# Mutations in a minibinder against a *Sulfurovum* DUF3805 protein

The target is a DUF3805 domain-containing protein from uncultured *Sulfurovum* sp.

Target sequence: MNKYYLVDNLYTISIAGEWEKAEDERFKIYTSNEEERMIFSASNYEGEGKKPSINEIENVVDDMFAGFDERYESCNDKEVSSSYIYQGFKNGEDYEYYLFTVIDTVDGNHLLVALHLMDGLCDYNGTRKALLVDVMESIRVLS

Starting binder sequence: MRRARYVARVRIRITFPSPSGGTVTITGYMYVEGRSEREARRRVERLRNSPLLKVEIEVAELELKNLSEER

Folding the sequences together gives this model.
Amino acid sequence: MNKYYLVDNLYTISIAGEWEKAEDERFKIYTSNEEERMIFSASNYEGEGKKPSINEIENVVDDMFAGFDERYESCNDKEVSSSYIYQGFKNGEDYEYYLFTVIDTVDGNHLLVALHLMDGLCDYNGTRKALLVDVMESIRVLS
Amino acid sequence: MRRARYVARVRIRITFPSPSGGTVTITGYMYVEGRSEREARRRVERLRNSPLLKVEIEVAELELKNLSEER
Repeated sequence: MNKYYLVDNLYTISIAGEWEKAEDERFKIYTSNEEERMIFSASNYEGEGKKPSINEIENVVDDMFAGFDERYESCNDKEVSSSYIYQGFKNGEDYEYYLFTVIDTVDGNHLLVALHLMDGLCDYNGTRKALLVDVMESIRVLS
Repeated sequence: MRRARYVARVRIRITFPSPSGGTVTITGYMYVEGRSEREARRRVERLRNSPLLKVEIEVAELELKNLSEER
């Protein structure tokens, strides 16, 4: 069953299974019974005279991945759609998965949302990607 | 038993030219992790020194959190 979480009084997300929110509200960290940790970040995304899209930032995401942690190697081809960018990494048995998306707020602003799944289970049959995509699709901006 | 895991909360500003013209700015917080405080700090420094991005890091505080103590 999915549980719903309020994030920064701006949006709700739902996550399948039992996840415990970190006590420190500054950190948007959710920990599962299997010790996976999901982290949310949202950043203001501003462009001059243009509504930003996820495809426009692909090179920025690539640059971030290239400088992120040299010991990690990608464990799948980067996936890019009109809705998100997704890629997984591993270092031995340590798995990290990233999903980036853009959402609009009710005030006409735009947020670049990053979902980071760390200490992740191996992405057998795409289950880790599916989890992150489901969370992304569950995002509802409060009115 | 104890899984030493640290998360750094880092204020960032990333600026880049848009392919369609003008400047795009991303501002907010980024979260980076390490299995030790040293590893978390090293990841932050790699981001600061990225040869690919112009990143301004406002370290008001590396708010390091030992996730093992959340239980």

All structures and binding effects described here are computed rather than measured.

## M30Y/E33W/S50N/A60V

After M30Y/E33W/S50N/A60V, the modelled interface is more stable than the starting one. In the binder's second strand, Trp33 keeps the glutamate's contacts with target Ile39 and Met118 and adds Ile29 and Arg37, while Tyr30 lies against target Met64 as the methionine did. The binder's loop residue Asn50 meets target Asp63 more fully than serine, and its Val60 makes no steady contact. An indole plausibly suits this largely nonpolar patch better than a carboxylate, although no mutation is isolated. This variant becomes the template, the best design so far, on which subsequent variants are built and judged.

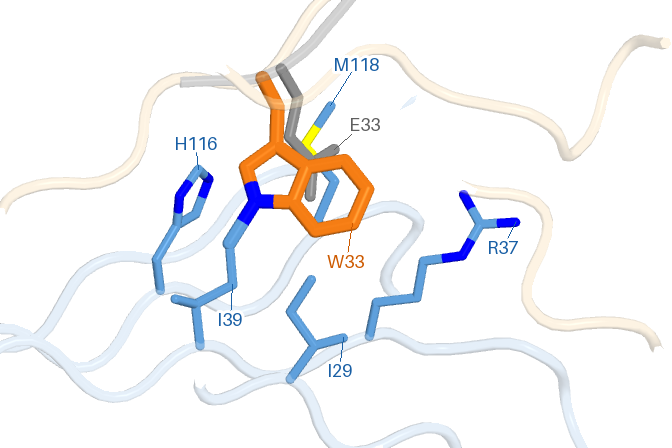
E33W, with the old side chain in gray, the new one in orange, and target Ile29, Arg37, Ile39, His116 and Met118 in blue. Throughout, dashed lines are the polar contacts of just the one model drawn; only those that persist from model to model count as bonds in the text.

## F16L/L47A

The predicted outcome of F16L/L47A is a loss of binding. Leu16, in the binder's first strand, still rests on target Val60. In the binder's helix, however, Ala47 gives up the leucine's contact with target Met64 and only grazes Asp63 and Gly67. Both side chains shrink, so poorer hydrophobic packing is a likely cause. The template is unchanged.

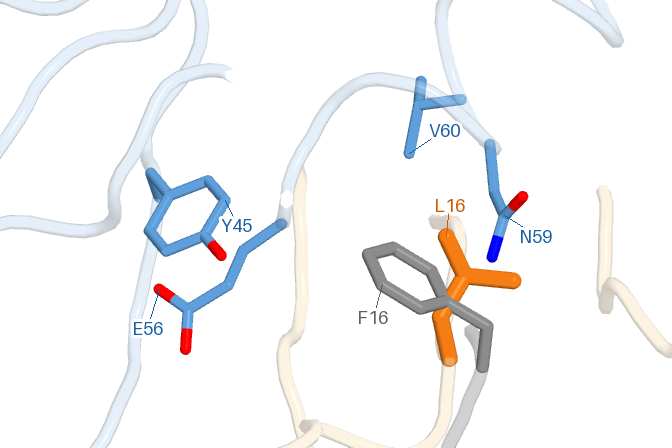
F16L with target Tyr45, Glu56, Asn59 and Val60.

## L47E/L67A

Following L47E/L67A, predicted affinity falls sharply, and the binder cannot be placed reliably on the target. In the template, binder Leu47 contacts target Met64, and binder Leu67, in the C-terminal loop, contacts target Arg37. A charge beside the methionine could be costly, as could the shortened loop side chain. Neither mutation is kept.

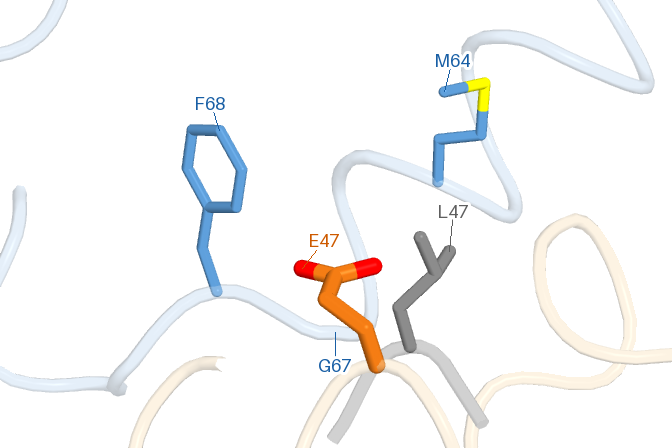
L47E, with the variant laid onto the template's pose, beside target Met64, Gly67 and Phe68.

## T27R/R35K

With T27R/R35K, the binder is expected to bind better. Binder position 27 pairs with a target strand through backbone hydrogen bonds to Asn44. Arginine preserves this pairing and replaces the threonine's hydrogen bond to target Glu46 with packing and a salt bridge. The binder's loop residue Lys35 retains the arginine's salt bridge to target Asp94, and its Lys54 gains one to target Asp62. Better charge complementarity may explain the gain, and this variant becomes the template.

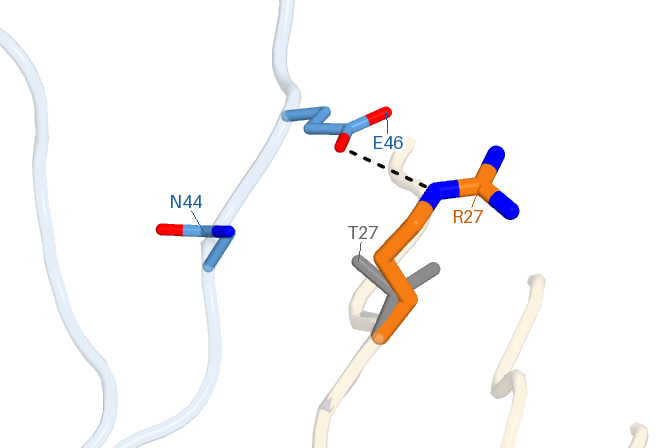
T27R with target Asn44 and Glu46.

## E63L

On this prediction, E63L would make binding much weaker. Glu63, in the binder's third strand, forms a salt bridge with target Arg26 and lies against Phe27. Leucine touches both residues but cannot pair with the charge, and binder Arg9 also loses its packing on them. The glutamate probably helps two like-charged arginines sit together, a role that nonpolar contact cannot fill. Glu63 is retained.

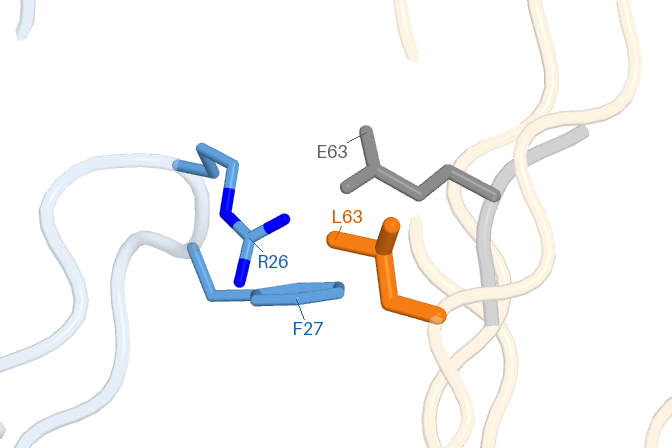
E63L, with the template laid onto the variant's pose, beside target Arg26 and Phe27.

## F16R/K35R

For F16R/K35R, computed binding goes down. Binder Arg16 keeps the contact with target Val60 and adds packing on Asn59 and a salt bridge to Asp63, while binder Arg35 still pairs with target Asp94. Binder Lys54, however, loses its contacts with target Asn59 and Asp62. The new salt bridge may therefore come at the expense of an existing one. The template stands.

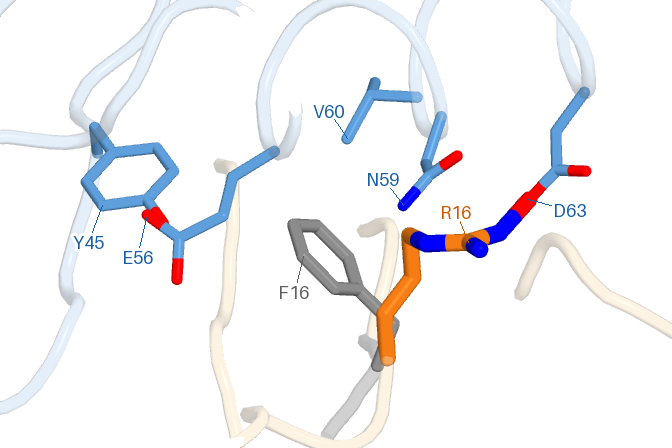
F16R with target Tyr45, Glu56, Asn59, Val60 and Asp63.

## R2Y/R9G/L53Q/L67G

After R2Y/R9G/L53Q/L67G, the predicted interface is less stable. Arg9, in the binder's first strand, hydrogen-bonds to the backbone of target Arg26 and packs against Arg26 and Phe27; glycine does neither. In the binder's loops, Tyr2 loses the contact with target Glu35, Gly67 loses those with Ile29 and Arg37, and Gln53 only brushes Asp63. Contacts diminish at every mutated site, so the cost cannot be assigned to one. The variant is set aside.

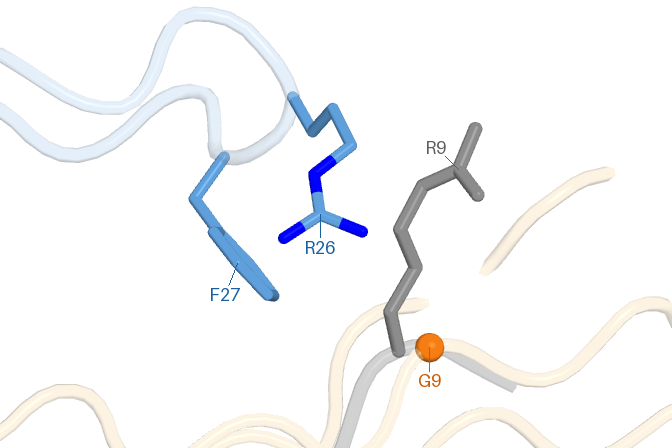
R9G with target Arg26 and Phe27.

## R46N/K54A

The computed outcome of R46N/K54A is a large loss of binding. From the binder's helix, Arg46 lies along target Gly67, Phe68 and Asp69, hydrogen-bonds to the Phe68 backbone and pairs with Glu70; asparagine reaches only Gly67. The binder's loop residue Ala54 keeps a backbone hydrogen bond to target Asp63 but loses the lysine's packing and its salt bridge to Asp62. This acidic surface appears to favor long, basic side chains, and both original residues stay.

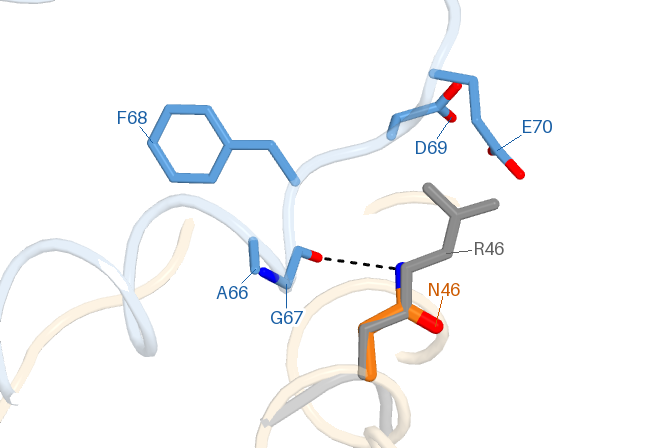
R46N with target Ala66, Gly67, Phe68, Asp69 and Glu70.

## R3T/I26T/E39W/K65Y

Following R3T/I26T/E39W/K65Y, predicted affinity drops steeply, and no dependable binding mode emerges. The template's Arg3, Glu39 and Lys65 form salt bridges with target Asp94, Arg71 and Asp24, respectively, and its strand residue Ile26 sits against target Tyr45, Val60 and Leu112. Removing these charges while making a hydrophobic contact more polar offers several possible causes. None of the mutations is kept.

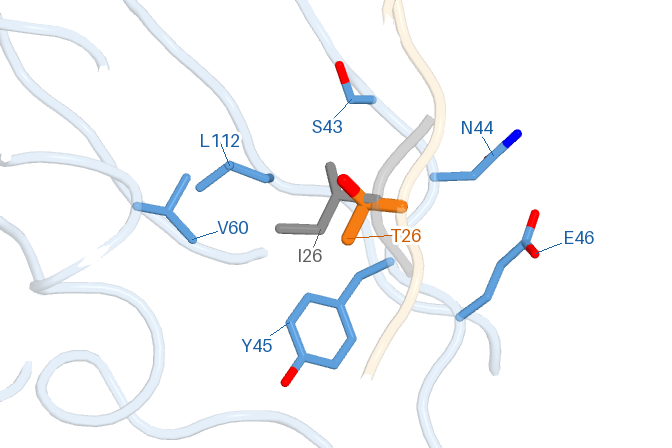
I26T, with the variant laid onto the template's pose, near target Tyr45, Val60 and Leu112.

## L47Y/K65F

With L47Y/K65F, the binder is expected to bind less well. Binder Tyr47 keeps the contact with target Met64, adds a hydrogen bond to its backbone and reaches Gly67. In the binder's third strand, Phe65 packs on target Arg26 and Phe27 but forfeits the lysine's salt bridge to Asp24, and binder Arg9 and Glu63 lose packing nearby. Disruption of this charged cluster may outweigh the added contacts. The template is unchanged.

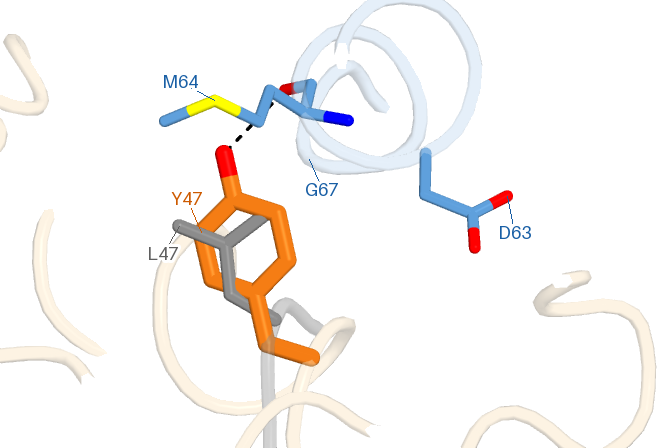
L47Y with target Asp63, Met64 and Gly67.

## R9N/E39R

On this prediction, R9N/E39R would weaken binding greatly, leaving the binder's position uncertain. Asparagine is probably too short to reproduce the contacts of binder Arg9 with target Arg26 and Phe27. Charge reversal at position 39, in the binder's helix, removes the partner of target Arg71 and could repel it instead. Either change may be responsible, and neither is adopted.

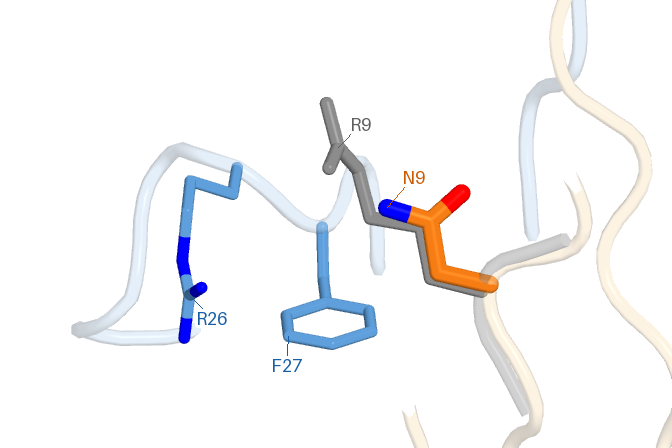
R9N with target Arg26 and Phe27.

## R27T/Y31R

For R27T/Y31R, computed binding goes down sharply, with no reliable placement of the binder. Tyr31, in the binder's second strand, packs against target Phe27, Ile39 and Ser41 and hydrogen-bonds to the Arg26 backbone. R27T removes the salt bridge to target Glu46, but earlier templates dock with threonine here, so loss of the aromatic ring is the likelier main cause. The template stands.

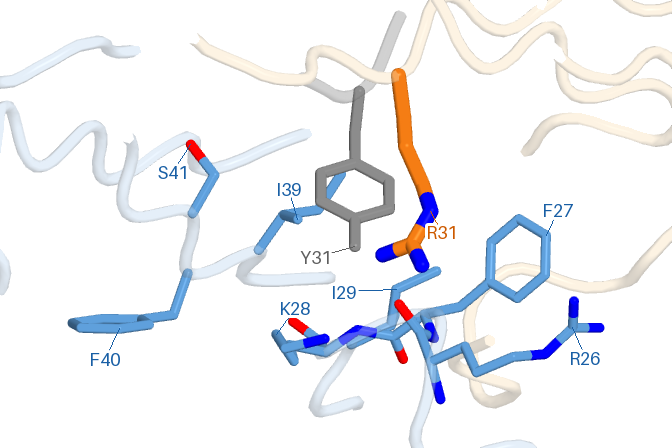
Y31R, with the variant laid onto the template's pose, near target Arg26, Phe27, Ile39 and Ser41.

## E39L/K54R

After E39L/K54R, the modelled interface is far less stable. Binder Leu39 cannot form the salt bridge to target Arg71 and only skims Asp69. Binder Arg54, although still positive, holds none of the lysine's contacts with target Asn59, Asp62 and Asp63. Charge alone thus seems insufficient at position 54, though the effects of the two mutations are not separated. Both are discarded.

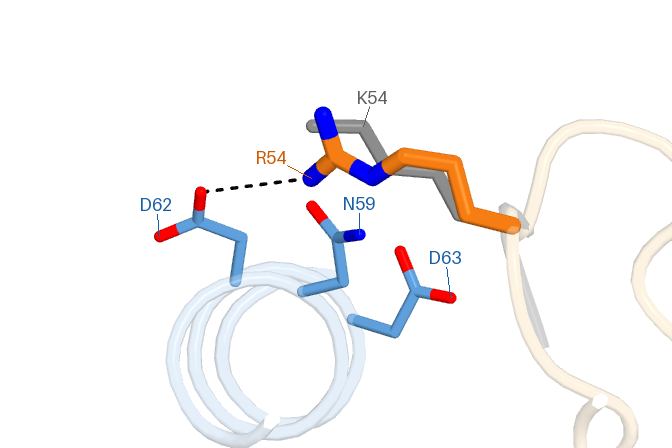
K54R with target Asn59, Asp62 and Asp63.

## Y30L/V55L

The predicted outcome of Y30L/V55L is a loss of binding. In the current template, binder Tyr30 spans target Met64, Phe100 and His116, whereas leucine reaches only Met64. The binder's loop residue Leu55 reproduces the valine's contacts with target Asn59, Val60 and Asp63. Reduced aromatic packing at position 30 is therefore the more evident explanation. The template is retained.

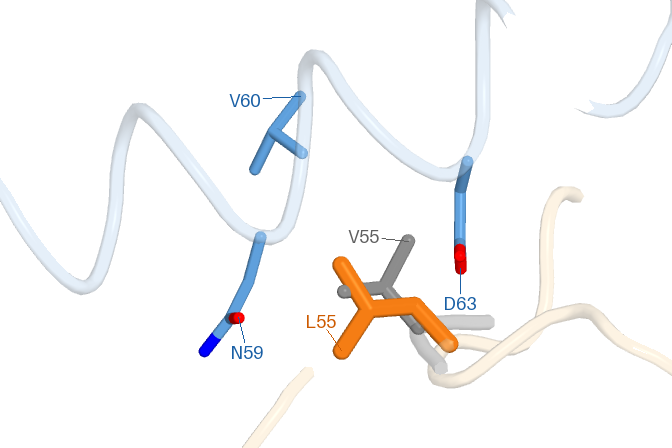
V55L with target Asn59, Val60 and Asp63.

## V7I/E70Y

Following V7I/E70Y, predicted affinity decreases. Ile7, in the binder's first strand, touches target Phe27 as valine does. Near the binder's C-terminus, Tyr70 packs on target Ala22, Asp24 and Ile29, where glutamate makes no steady contact. Binder Leu67 loses its contact with Ile29, and binder Lys65 comes close to the like-charged target Arg26, but the contacts do not clearly explain the decline. The variant is not kept.

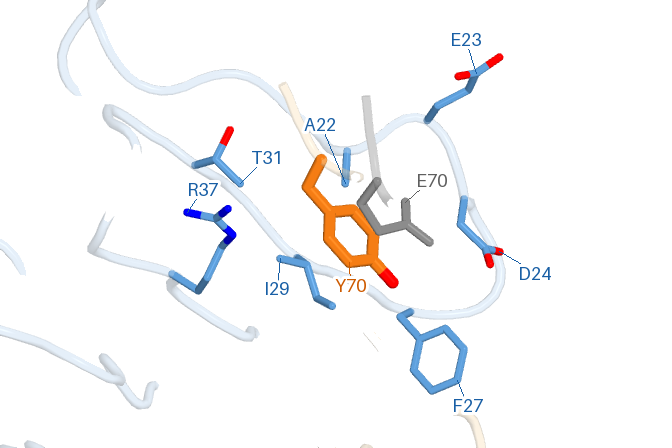
E70Y with target Ala22, Asp24, Phe27, Ile29 and Arg37.

## R3H/G22P/I57V/E70Q

With R3H/G22P/I57V/E70Q, the binder is expected to bind much worse. Binder His3 loses the arginine's salt bridge to target Asp94. The other sites have little contact before or after: binder Pro22 grazes target Glu48, and binder Val57 and Gln70 make no lasting contact. Proline replacing glycine could strain the binder's second strand, but the contacts alone do not account for so large a loss. The template stands.

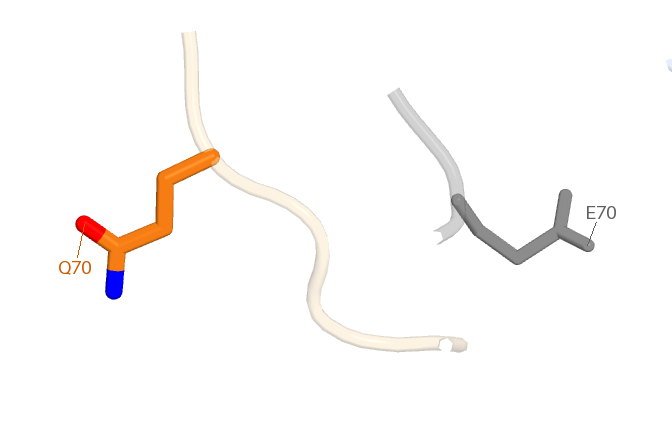
E70Q, with the template laid onto the variant's pose and no target residue close enough to be drawn.

## L53Q

On this prediction, L53Q would make binding stronger. In the binder's loop, leucine packs against target Asp63, whereas glutamine makes only glancing contact. Binder Asn50 now settles against target Asp63 and Ala66, and binder Phe16 shifts from target Val60 to Glu56. A polar side chain may be better tolerated beside the carboxylate. The earlier loss with R2Y/R9G/L53Q/L67G therefore probably arises from the accompanying mutations. This variant becomes the template.

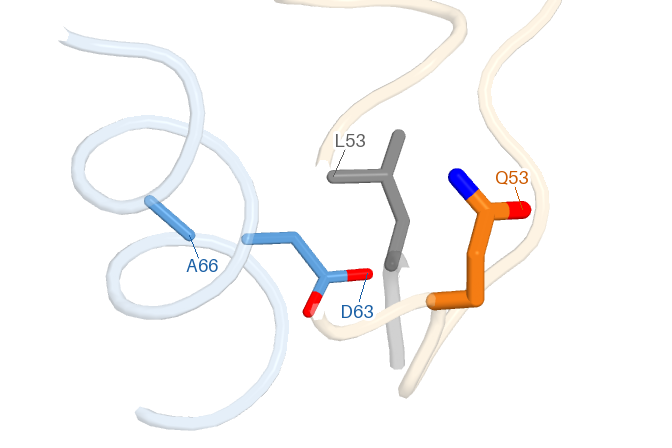
L53Q with target Asp63 and Ala66.

## R71N

For R71N, computed binding stays about the same. The binder's last residue only brushes target Glu20, whether it is arginine or asparagine, so its charge appears to contribute little. The template keeps Arg71.

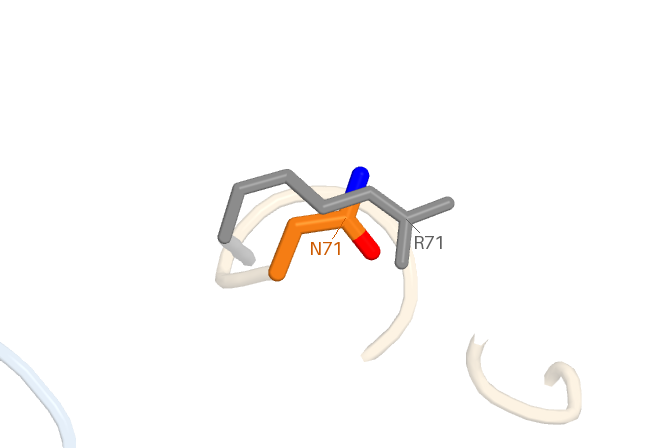
R71N, with no target residue close enough to be drawn.

## I12S

After I12S, the predicted interface is less stable. Ile12, in the binder's first strand, has only marginal contact with target Met64, and serine has no steady contact. Binder Tyr30 also loses its packing on target Phe100, despite new polar contacts elsewhere. The isoleucine may act indirectly, supporting the binder's sheet and the position of Tyr30. It is retained.

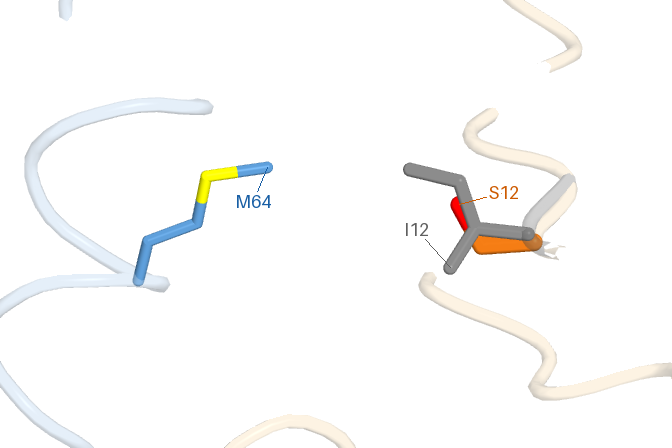
I12S with target Met64.

## Final design and target preferences

The best design carries T27R/M30Y/E33W/R35K/S50N/L53Q/A60V. It has a confidently modelled interface and is predicted to bind far better than the starting binder.

Final binder sequence: MRRARYVARVRIRITFPSPSGGTVTIRGYYYVWGKSEREARRRVERLRNNPLQKVEIEVVELELKNLSEER

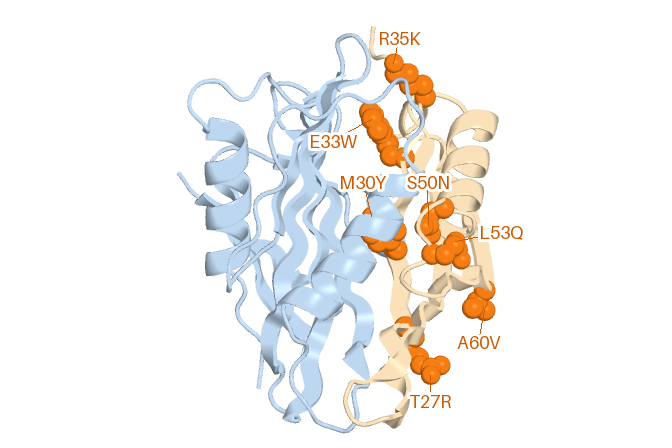
The final complex, with the target in pale blue, the binder in pale orange and side chains that differ from the start as orange spheres.

The predictions favor a binder strand that pairs with target Asn44 and Glu46 and presents large nonpolar side chains. Binder Ile26 meets target Tyr45 and Leu112, while the aromatic Tyr30, Tyr31 and Trp33 cover target Phe100, Phe27 and Met118, respectively. Leucine at binder position 47 suits target Met64, and the hydrophobic Ile12 appears to give support.

Around this core, the predictions favor matched charges: binder Arg27 with target Glu46, Lys35 with Asp94, Lys54 with Asp62, Lys65 with Asp24, Glu39 with Arg71, and Glu63 with Arg26. Long arginines at binder positions 9 and 46 supply packing and hydrogen bonds to the target backbone, and glutamine is preferred to leucine at position 53. Single mutations support only the preferences at binder positions 12, 53 and 63; the rest are inferred from combined changes and contacts.

The predictions disfavor replacing salt-bridging residues with hydrophobic ones, shrinking the core side chains, and adding contacts that displace established ones.